# Reading an Interface Edit by Edit: A Minibinder on an HxlR-Family Regulator

The target was a DNA-binding transcriptional regulator of the HxlR family from *Methanococcus maripaludis*. The binder was an 87-residue helical minibinder.

Target sequence: MLINLLSKKHVKEIMTFLNESGEVHYSMIQKSLKINKGTLSSLLLLLIENEIVEKRKDETDGDEGLIKTFYYLTEYGKDVMGLFELEKALENRDNK

Starting binder sequence: DEEEEELSEEELEELIEDMEDELDNLYLEIEEEDFEEVAKRLSDKKLRKYLKAARKIKRYFEKQGDEDAKFMEDLVKKLEKIEKSKN

Predicted starting complex, target first:
């Protein structure tokens, strides 16, 4: 259920960071948000499973054989960000 | 062979900068895919490089009291299992 996922600790922070940063490495997420590796890995897998986040690999053929993996919001993930904007709008409203 | 003695703190920090991201992504690959598919595409040379790096980073995190040492230990165990499966 989407609302349950979005309410998990760090999920909003991760999605916001990706929305602002575009494509980023795992270590950029971890160091910027200071989330331990076990927690971050679990949340990224869950976000990928729910098609909110995607990853892309670049593999270089150079002497080093470097593999770089980038994480980013899908189009659906960008649409889901609208729920956080609506939340903010509702917080600024008077209740009846 | 026993070349993995002590690295200076500066050398360990360089190893972390060079390898940590790749190792973290490898952990996710093993979790997402079949263990055997990951094993098929890891050459013996790359597997040894990853194992050596993961063990050194795990020990460094243990010394620092970093909870991510546990994550690295799990990765070391996964890579050791892959190594055994290739014999």
């Amino acid at each position: 259920m989407l609302i349950n996922l979005l309410s998990k600790k760090h999920v909003k922070e991760i999605m916001t960071f990706l929305n602002e940063s575009g494509e980023v490495h795992y270590s950029m997420i971890q160091k910027s948000l200071k989330i331990n590796k076990g927690t971050l890995s679990s949340l990224l897998l869950l976000l990928i499973e729910n098609e909110i986040v995607e990853k892309r690999k670049d593999e270089t053929d150079g002497d080093e054989g470097l593999i770089k993996t980038f994480y980013y919001l899908t189009e659906y993930g960008k649409d889901v960000m609208g729920l956080f904007e609506l939340e903010k709008a509702l917080e600024n409203r008077d209740n009846k | 062979d026993e070349e993995e003695e002590e690295l200076s703190e500066e050398e360990l920090e360089e190893l972390i900068e060079d390898m940590e991201d790749e190792l973290d992504n490898l952990y996710l690959e093993i979790e997402e895919e079949d263990f055997e598919e990951v094993a098929k595409r890891l050459s013996d040379k790359k597997l040894r490089k990853y194992l050596k790096a993961a063990r050194k980073i795990k020990r460094y995190f243990e010394k620092q009291g970093d909870e991510d040492a546990k994550f690295m230990e799990d990765l070391v165990k996964k890579l050791e299992k892959i190594e055994k499966s290739k014999n």

Complex structures were predicted by computer, and binding was judged from those models; nothing here was measured.

The target site mixes several surfaces. Lys31, Lys37, Lys55 and Lys57 supply positive charge, while Leu44, Leu45 and Ile48 form a greasy patch beside Tyr71. A loop carries acidic Asp63 and Glu64, followed by nonpolar Leu66 and Ile67. The binder's first helix covered much of this site, with helices 3 and 4 reaching the loop and Lys37.

Each variant was built on the working design, the best found so far. A variant predicted to bind better replaced it; any other was set aside.

## Glu32→His and Glu33→Ala

Should Glu32→His and Glu33→Ala be adopted, the target is predicted to be held much more weakly. In helix 1 of the binder, Glu32 had paired with target Lys55 and rested against Leu45. His32 touched Leu44 and Leu45 but lost the salt bridge. Residue 33 had no steady contact either way. The binder also shifted, costing Asp21 its hydrogen bonds to the backbone of Tyr26 and Ser27. Losing the negative partner for Lys55 probably hurt.

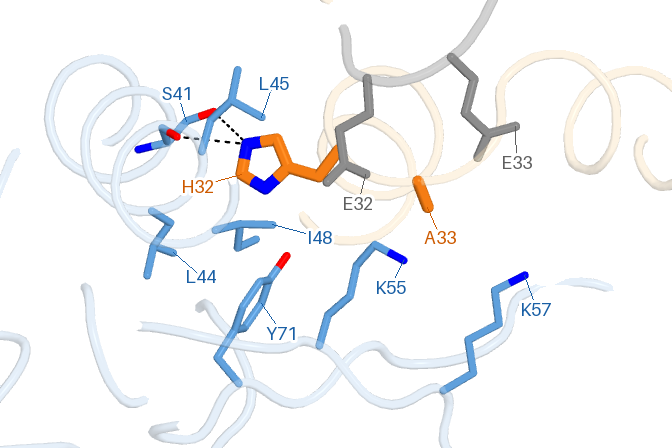
Binder edits Glu32→His and Glu33→Ala near target Leu45 and Lys55, with old side chains in gray, new ones in orange and target residues in blue. Only one of the repeated predictions is pictured each time, with dashes for its possible hydrogen bonds; the text counts only contacts that most of the models share.

## Glu22→Trp and Asn25→Tyr

According to the prediction, Glu22→Trp and Asn25→Tyr together make the binder much worse at holding the target. Both residues lie in helix 1. Glu22 had only grazed target Leu66 and Ile67, whereas Asn25 had contacted Thr69 and hydrogen-bonded to Tyr71. The model could not place the new side chains reliably, so contacts cannot explain the result. Both replacements are much larger, and crowding is one possible cause.

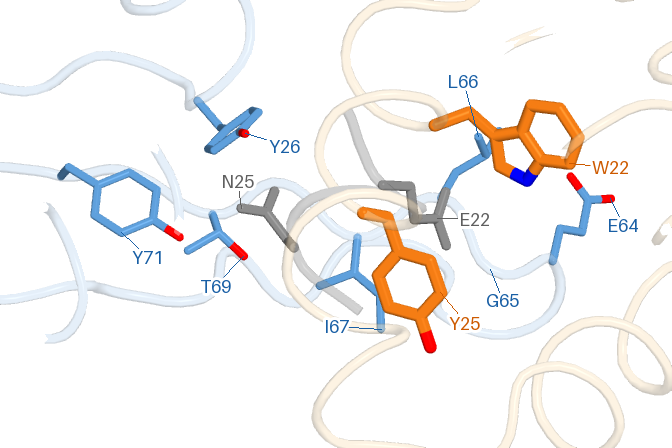
Binder edits Asn25→Tyr and Glu22→Trp near target Leu66, Ile67, Thr69 and Tyr71.

## Glu29→Lys and Phe71→Tyr

After Glu29→Lys and Phe71→Tyr, the predicted affinity for the target is much lower. Glu29, in helix 1, had formed a salt bridge with target Lys57; Phe71, in helix 4, had lain against Lys37 and Gly38. No dependable placement emerged for either new residue. Lysine at position 29 would put like charges near each other, a plausible source of trouble, but the two edits cannot be separated.

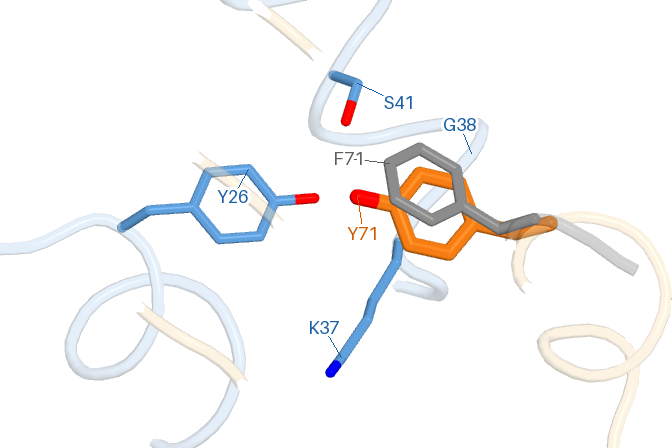
Binder edit Phe71→Tyr near target Lys37 and Gly38.

## Lys46→Arg and Phe61→Tyr

Against the running best, Lys46→Arg and Phe61→Tyr likely win on binding, and this variant became the working design. Both positions are in helix 3. Lys46 had made only marginal contact with target Gly65 and Ile67. Arg46 hydrogen-bonded to the backbone of Gly62, Asp63 and Gly65, formed a salt bridge with Asp63, and lay against Ile67. Tyr61 touched Lys37 less than Phe61 had. Arginine's several polar groups probably suit this loop, although the edits were not tested apart.

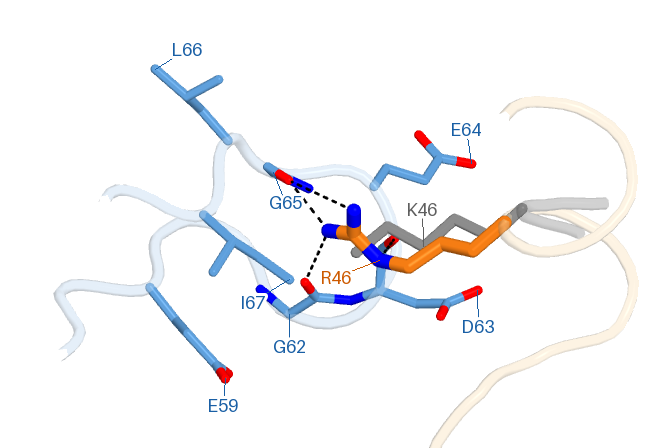
Binder edit Lys46→Arg at the target loop containing Gly62, Asp63 and Gly65.

## Glu32→Leu and Asp68→Asn

Should Glu32→Leu and Asp68→Asn be adopted, the target is predicted to be held much more weakly. Leu32 covered target Leu45, Ile48 and Lys55, but could not replace the salt bridge Glu32 had made with Lys55. In helix 4, Asn68 kept its hydrogen bond to the backbone of Lys37 but lost Asp68's bond to Gln30 and its contact with Asn36. The added greasy contact apparently did not repay the lost polar ones.

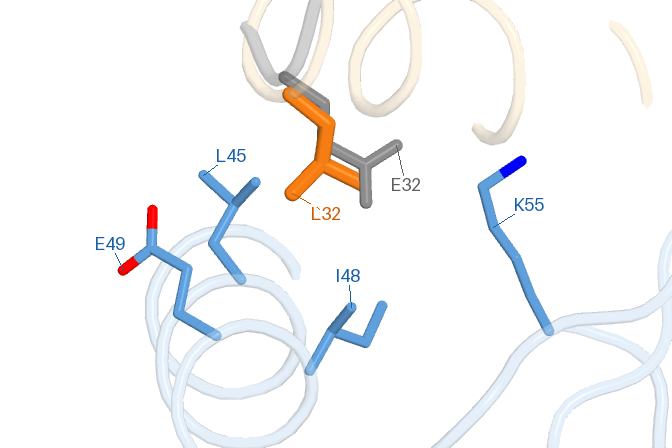
Binder edit Glu32→Leu near target Leu45, Ile48 and Lys55.

## Glu29→Asp and Lys52→Arg

According to the prediction, Glu29→Asp and Lys52→Arg make the binder no better or worse at holding the target. The working design therefore stayed as it was. Asp29 paired with target Lys55 and Lys57, where Glu29 had paired with Lys57 alone, while Glu32 lost its contact with Leu45. Residue 52, in helix 3, had no steady contact before or after. Keeping the negative charge at position 29 may explain why little changed.

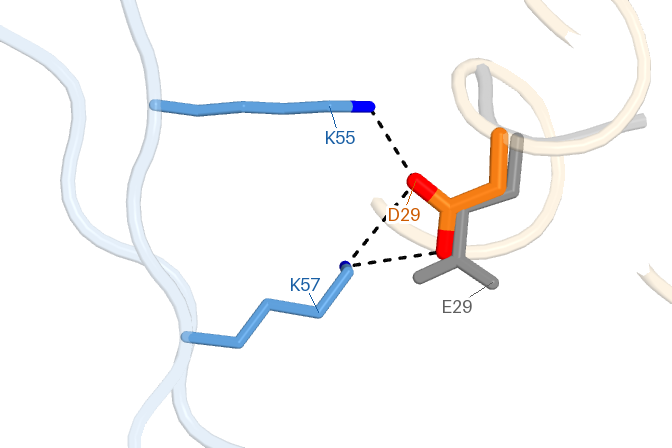
Binder edit Glu29→Asp near target Lys55 and Lys57.

## Glu20→Gly and Lys45→Arg

After Glu20→Gly and Lys45→Arg, the predicted affinity for the target is lower. Glu20, in helix 1, had formed a salt bridge with target Lys37; Gly20, with no side chain, made no steady contact. In helix 3, Arg45 kept the positive charge but lost Lys45's salt bridge with Glu64. Arg46 also left Ile67. The loss of two charge pairs is a reasonable explanation, with the blame unassigned between them.

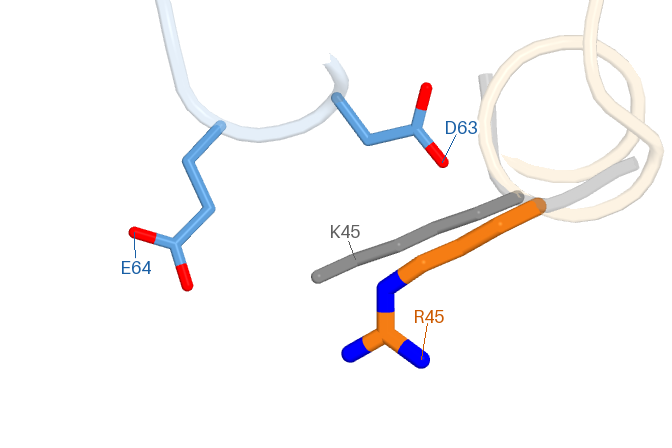
Binder edit Lys45→Arg near target Asp63 and Glu64.

## Asp24→Pro, Leu28→Ile and Glu29→Asp

Against the running best, Asp24→Pro, Leu28→Ile and Glu29→Asp likely lose on binding, by a large margin. All three lie in helix 1. Pro24 lost Asp24's contacts with target Tyr26 and Lys37, including a salt bridge. Ile28 gave up Leu45, and Asp29 paired with Lys55 instead of Lys57. The binder shifted, and Asn25 lost Thr69. Glu17 gained a salt bridge with Lys31, evidently too little to compensate. No single edit can be blamed.

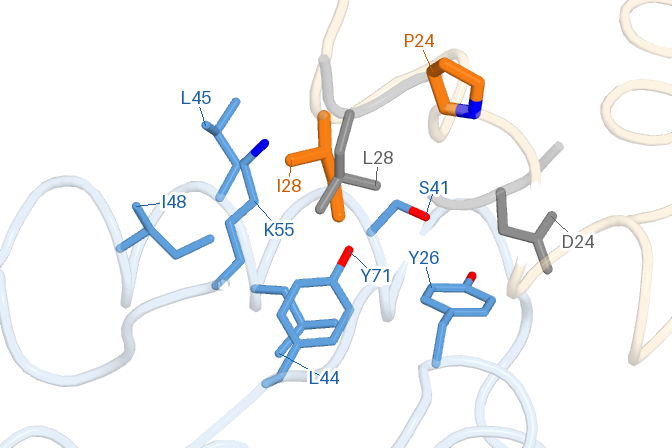
Binder edits Leu28→Ile and Asp24→Pro near target Tyr26, Leu44, Leu45 and Tyr71.

## Glu32→Lys, Arg41→Phe and Arg46→Asp

Should Glu32→Lys, Arg41→Phe and Arg46→Asp be adopted, the target is predicted to be held much more weakly. Lys32 barely reached target Leu45 and Ile48 and lost the pairing with Lys55. Asp46 lost every contact Arg46 had made with the loop. Arg41, in helix 2, had sat near like-charged Lys57, yet Phe41 found no steady contact. Two charge reversals, one facing Lys55 and one near Asp63, probably turned attraction into repulsion.

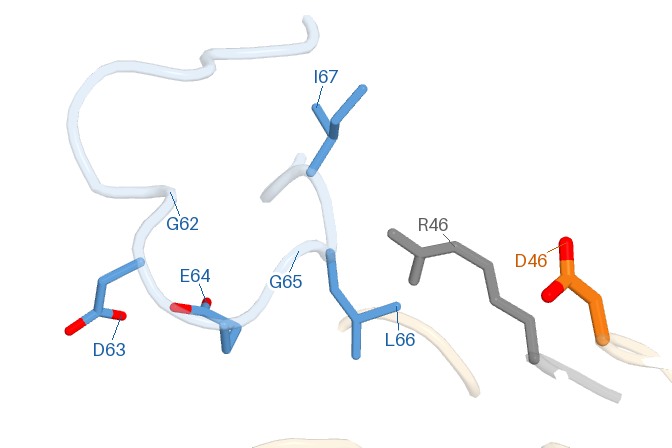
Binder edit Arg46→Asp at the target loop containing Gly62, Asp63 and Gly65.

## Asn25→His, Glu32→Arg and Phe71→Tyr

According to the prediction, Asn25→His, Glu32→Arg and Phe71→Tyr make the binder much worse at holding the target. Asn25 had hydrogen-bonded to target Thr69 and Tyr71, Glu32 had paired with Lys55, and Phe71 had covered Lys37 and Gly38. None of the replacements could be placed with confidence, so the new contacts offer no explanation. Arginine at 32 would set positive charge against Lys55, one likely contributor among three edits.

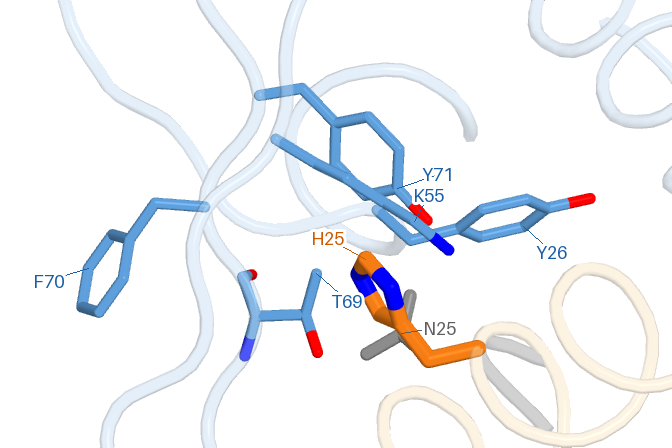
Binder edit Asn25→His, laid onto the earlier design's pose, near target Thr69 and Tyr71.

## Asp24→Pro, Glu31→Met and Asp34→Gly

After Asp24→Pro, Glu31→Met and Asp34→Gly, the predicted affinity for the target is higher, and the variant became the working design. Pro24 still touched target Tyr26 and Lys37, though without Asp24's salt bridge. Glu20 exchanged its salt bridge with Lys37 for one with Lys31 and reached Ser27. Met31, in helix 1, kept the contact with Leu45; nonpolar methionine probably suits that leucine better than charged glutamate. Residue 34, in a loop, had no steady contact. The edits' shares in the gain remain unknown.

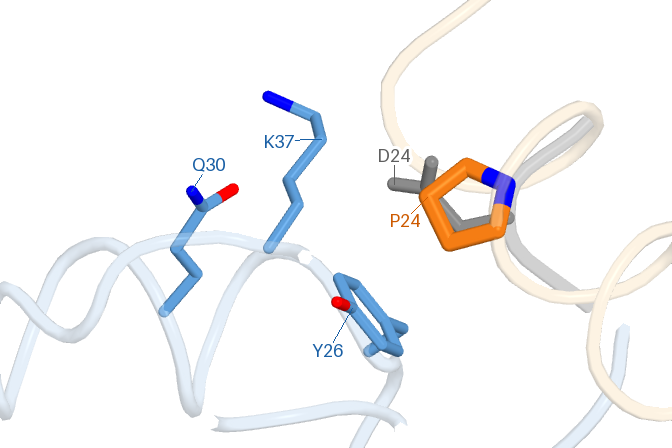
Binder edit Asp24→Pro near target Tyr26, Gln30 and Lys37.

## Tyr61→Leu, Asp68→Glu and Phe71→Ile

Against the running best, Tyr61→Leu, Asp68→Glu and Phe71→Ile likely lose on binding, by a large margin. Leu61 lost the hydrogen bond Tyr61 had made to target Lys37. Glu68 kept Asp68's salt bridge with Lys37 and bond to its backbone, but not the bond to Gln30. Ile71 held Gly38 and lost Lys37. The combined loss of polar and aromatic contacts around Lys37 may account for the drop.

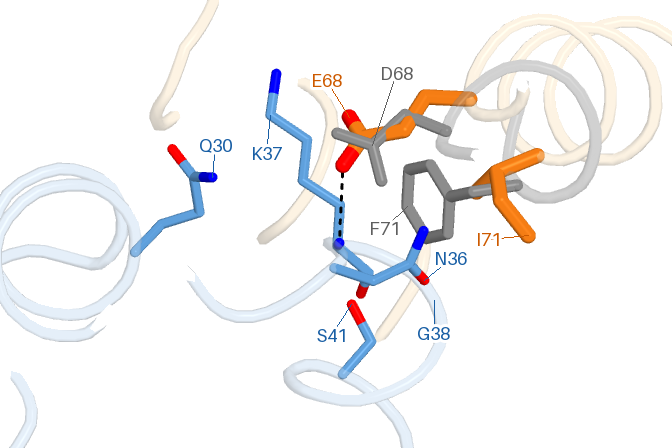
Binder edits Asp68→Glu and Phe71→Ile near target Gln30, Lys37 and Gly38.

## Glu20→Asn, Asp21→Thr and Tyr61→Asp

Should Glu20→Asn, Asp21→Thr and Tyr61→Asp be adopted, the target is predicted to be held much more weakly. Asn20 bonded to Ser27 but lost Glu20's salt bridge with target Lys31. Thr21 moved to Leu66 and Ile67, abandoning Asp21's hydrogen bonds to Ser27 and to the backbone of Tyr26 and Ser27. Asp61 actually gained a salt bridge with Lys37. The likelier cost was the loss of two acidic side chains from helix 1.

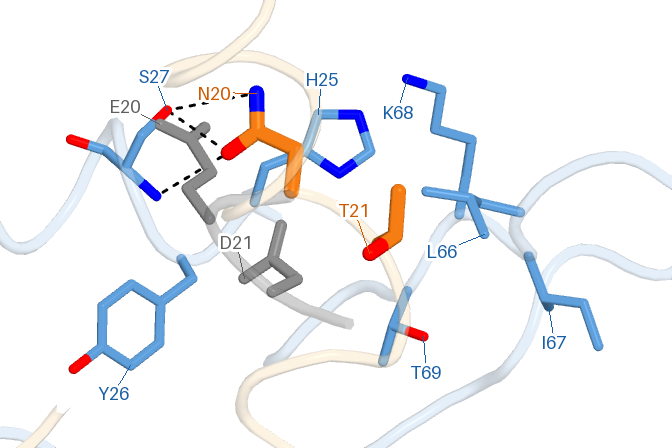
Binder edits Glu20→Asn and Asp21→Thr near target His25, Ser27, Leu66 and Thr69, with the old binder laid onto the new pose.

## Arg41→Glu, Tyr61→Gln and Asp68→Tyr

According to the prediction, Arg41→Glu, Tyr61→Gln and Asp68→Tyr make the binder much worse at holding the target. Glu41 removed a like charge near target Lys57 but scarcely touched it. Gln61 lost the hydrogen bond to Lys37. Tyr68 still lay against Lys37, without Asp68's salt bridge or its bonds to Gln30 and the Lys37 backbone. New polar contacts from Lys45 and Arg46 to the loop did not offset this, perhaps because an uncharged tyrosine cannot pair with Lys37.

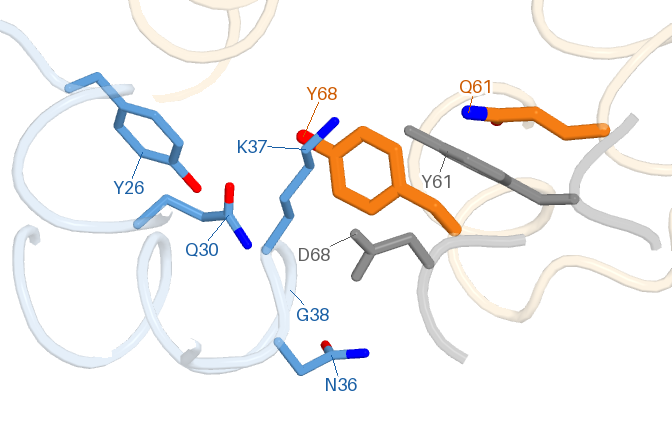
Binder edits Asp68→Tyr and Tyr61→Gln near target Gln30, Lys37 and Gly38.

## Glu20→Asn and Asp68→Arg

After Glu20→Asn and Asp68→Arg, the predicted affinity for the target is much lower. Asn20 hydrogen-bonded to target Lys37 but gave up Glu20's salt bridge with Lys31. Arg68 made no steady contact, losing all that Asp68 had held at Gln30 and Lys37. Glu17 picked up a salt bridge with Lys31. Placing positive arginine where an acid had faced Lys37 was probably unfavorable, though Asn20 may share the blame.

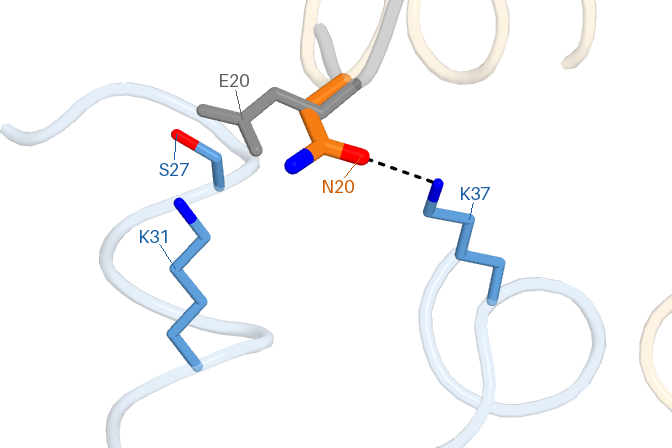
Binder edit Glu20→Asn near target Ser27, Lys31 and Lys37.

## Glu22→Pro and Glu33→His

Against the running best, Glu22→Pro and Glu33→His likely win on binding, and the variant became the working design. Glu22 had barely met target Leu66; Pro22 lay against both Leu66 and Ile67. Nearby, Asn25 gained a hydrogen bond to the backbone of Leu66. His33 had no steady contact, Glu33 having only brushed Lys57. Nonpolar proline probably suits this greasy stretch better than a charged glutamate, though the edits were not separated.

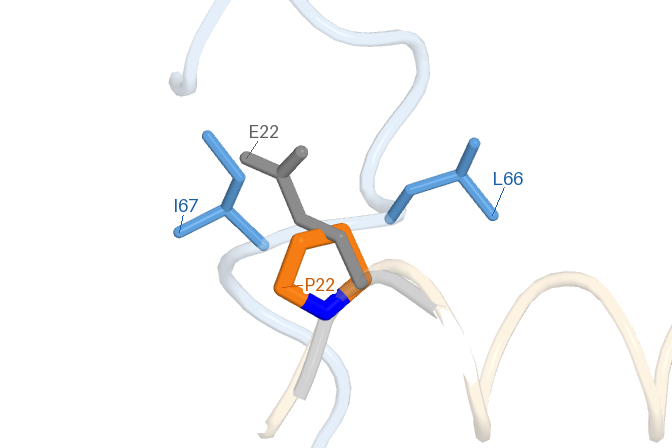
Binder edit Glu22→Pro near target Leu66 and Ile67.

## The best design

This last variant was the best overall, predicted to bind far better than the starting design, with a confidently modelled interface. It combined Lys46→Arg, Phe61→Tyr, Asp24→Pro, Glu31→Met, Asp34→Gly, Glu22→Pro and Glu33→His.

Final binder sequence: DEEEEELSEEELEELIEDMEDPLPNLYLEIMEHGFEEVAKRLSDKRLRKYLKAARKIKRYYEKQGDEDAKFMEDLVKKLEKIEKSKN

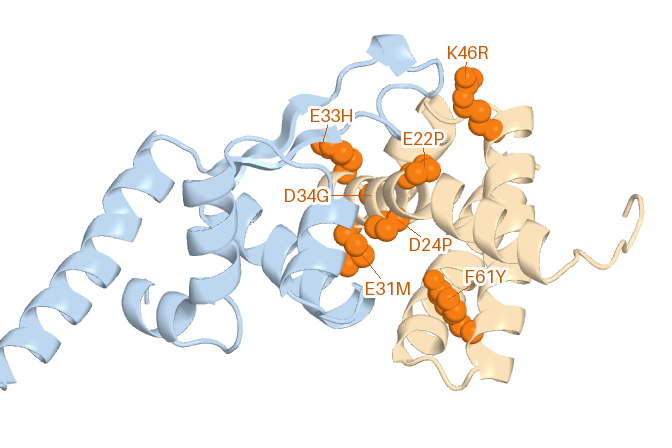
The whole final complex, with the target in pale blue, the binder in pale orange and side chains that differ from the start as orange spheres.

## What this target wants from a binder

The predictions favor acidic side chains facing the target's lysines. Glu32 is the clearest case: histidine, leucine, lysine and arginine all appeared in much weaker variants, and each gave up or endangered the pairing with Lys55. Position 29 tolerated aspartate in one near-neutral pair of edits, so charge may matter more than length there. Glu20 and Asp21 also look worth keeping, for Lys31 and for the Ser27 region.

Asp68 appears to need both its charge and its size. Asparagine, glutamate, tyrosine and arginine all lost the bond to Gln30, even when some contact with Lys37 survived. Each came with other edits, so the inference is strong but not isolated.

Toward the acidic loop, the predictions favor arginine at 46 and lysine at 45. Near Leu66 and Ile67, a compact nonpolar residue such as Pro22 looks suitable, and Met31 fits beside Leu45. Leu28 spans the greasy patch and Tyr71, while Asn25 serves the polar edge; larger residues at 25 fared badly in company. Phe71 is best left aromatic and without an added hydroxyl, on similarly confounded evidence.

What to avoid is positive charge facing Lys55 or Lys37, negative charge at the Asp63 loop, and trading a salt bridge for greasy contact alone. Proline within helix 1 deserves caution: at position 24 it appeared in both a much weaker and a stronger variant, so its value seems to depend on its companions.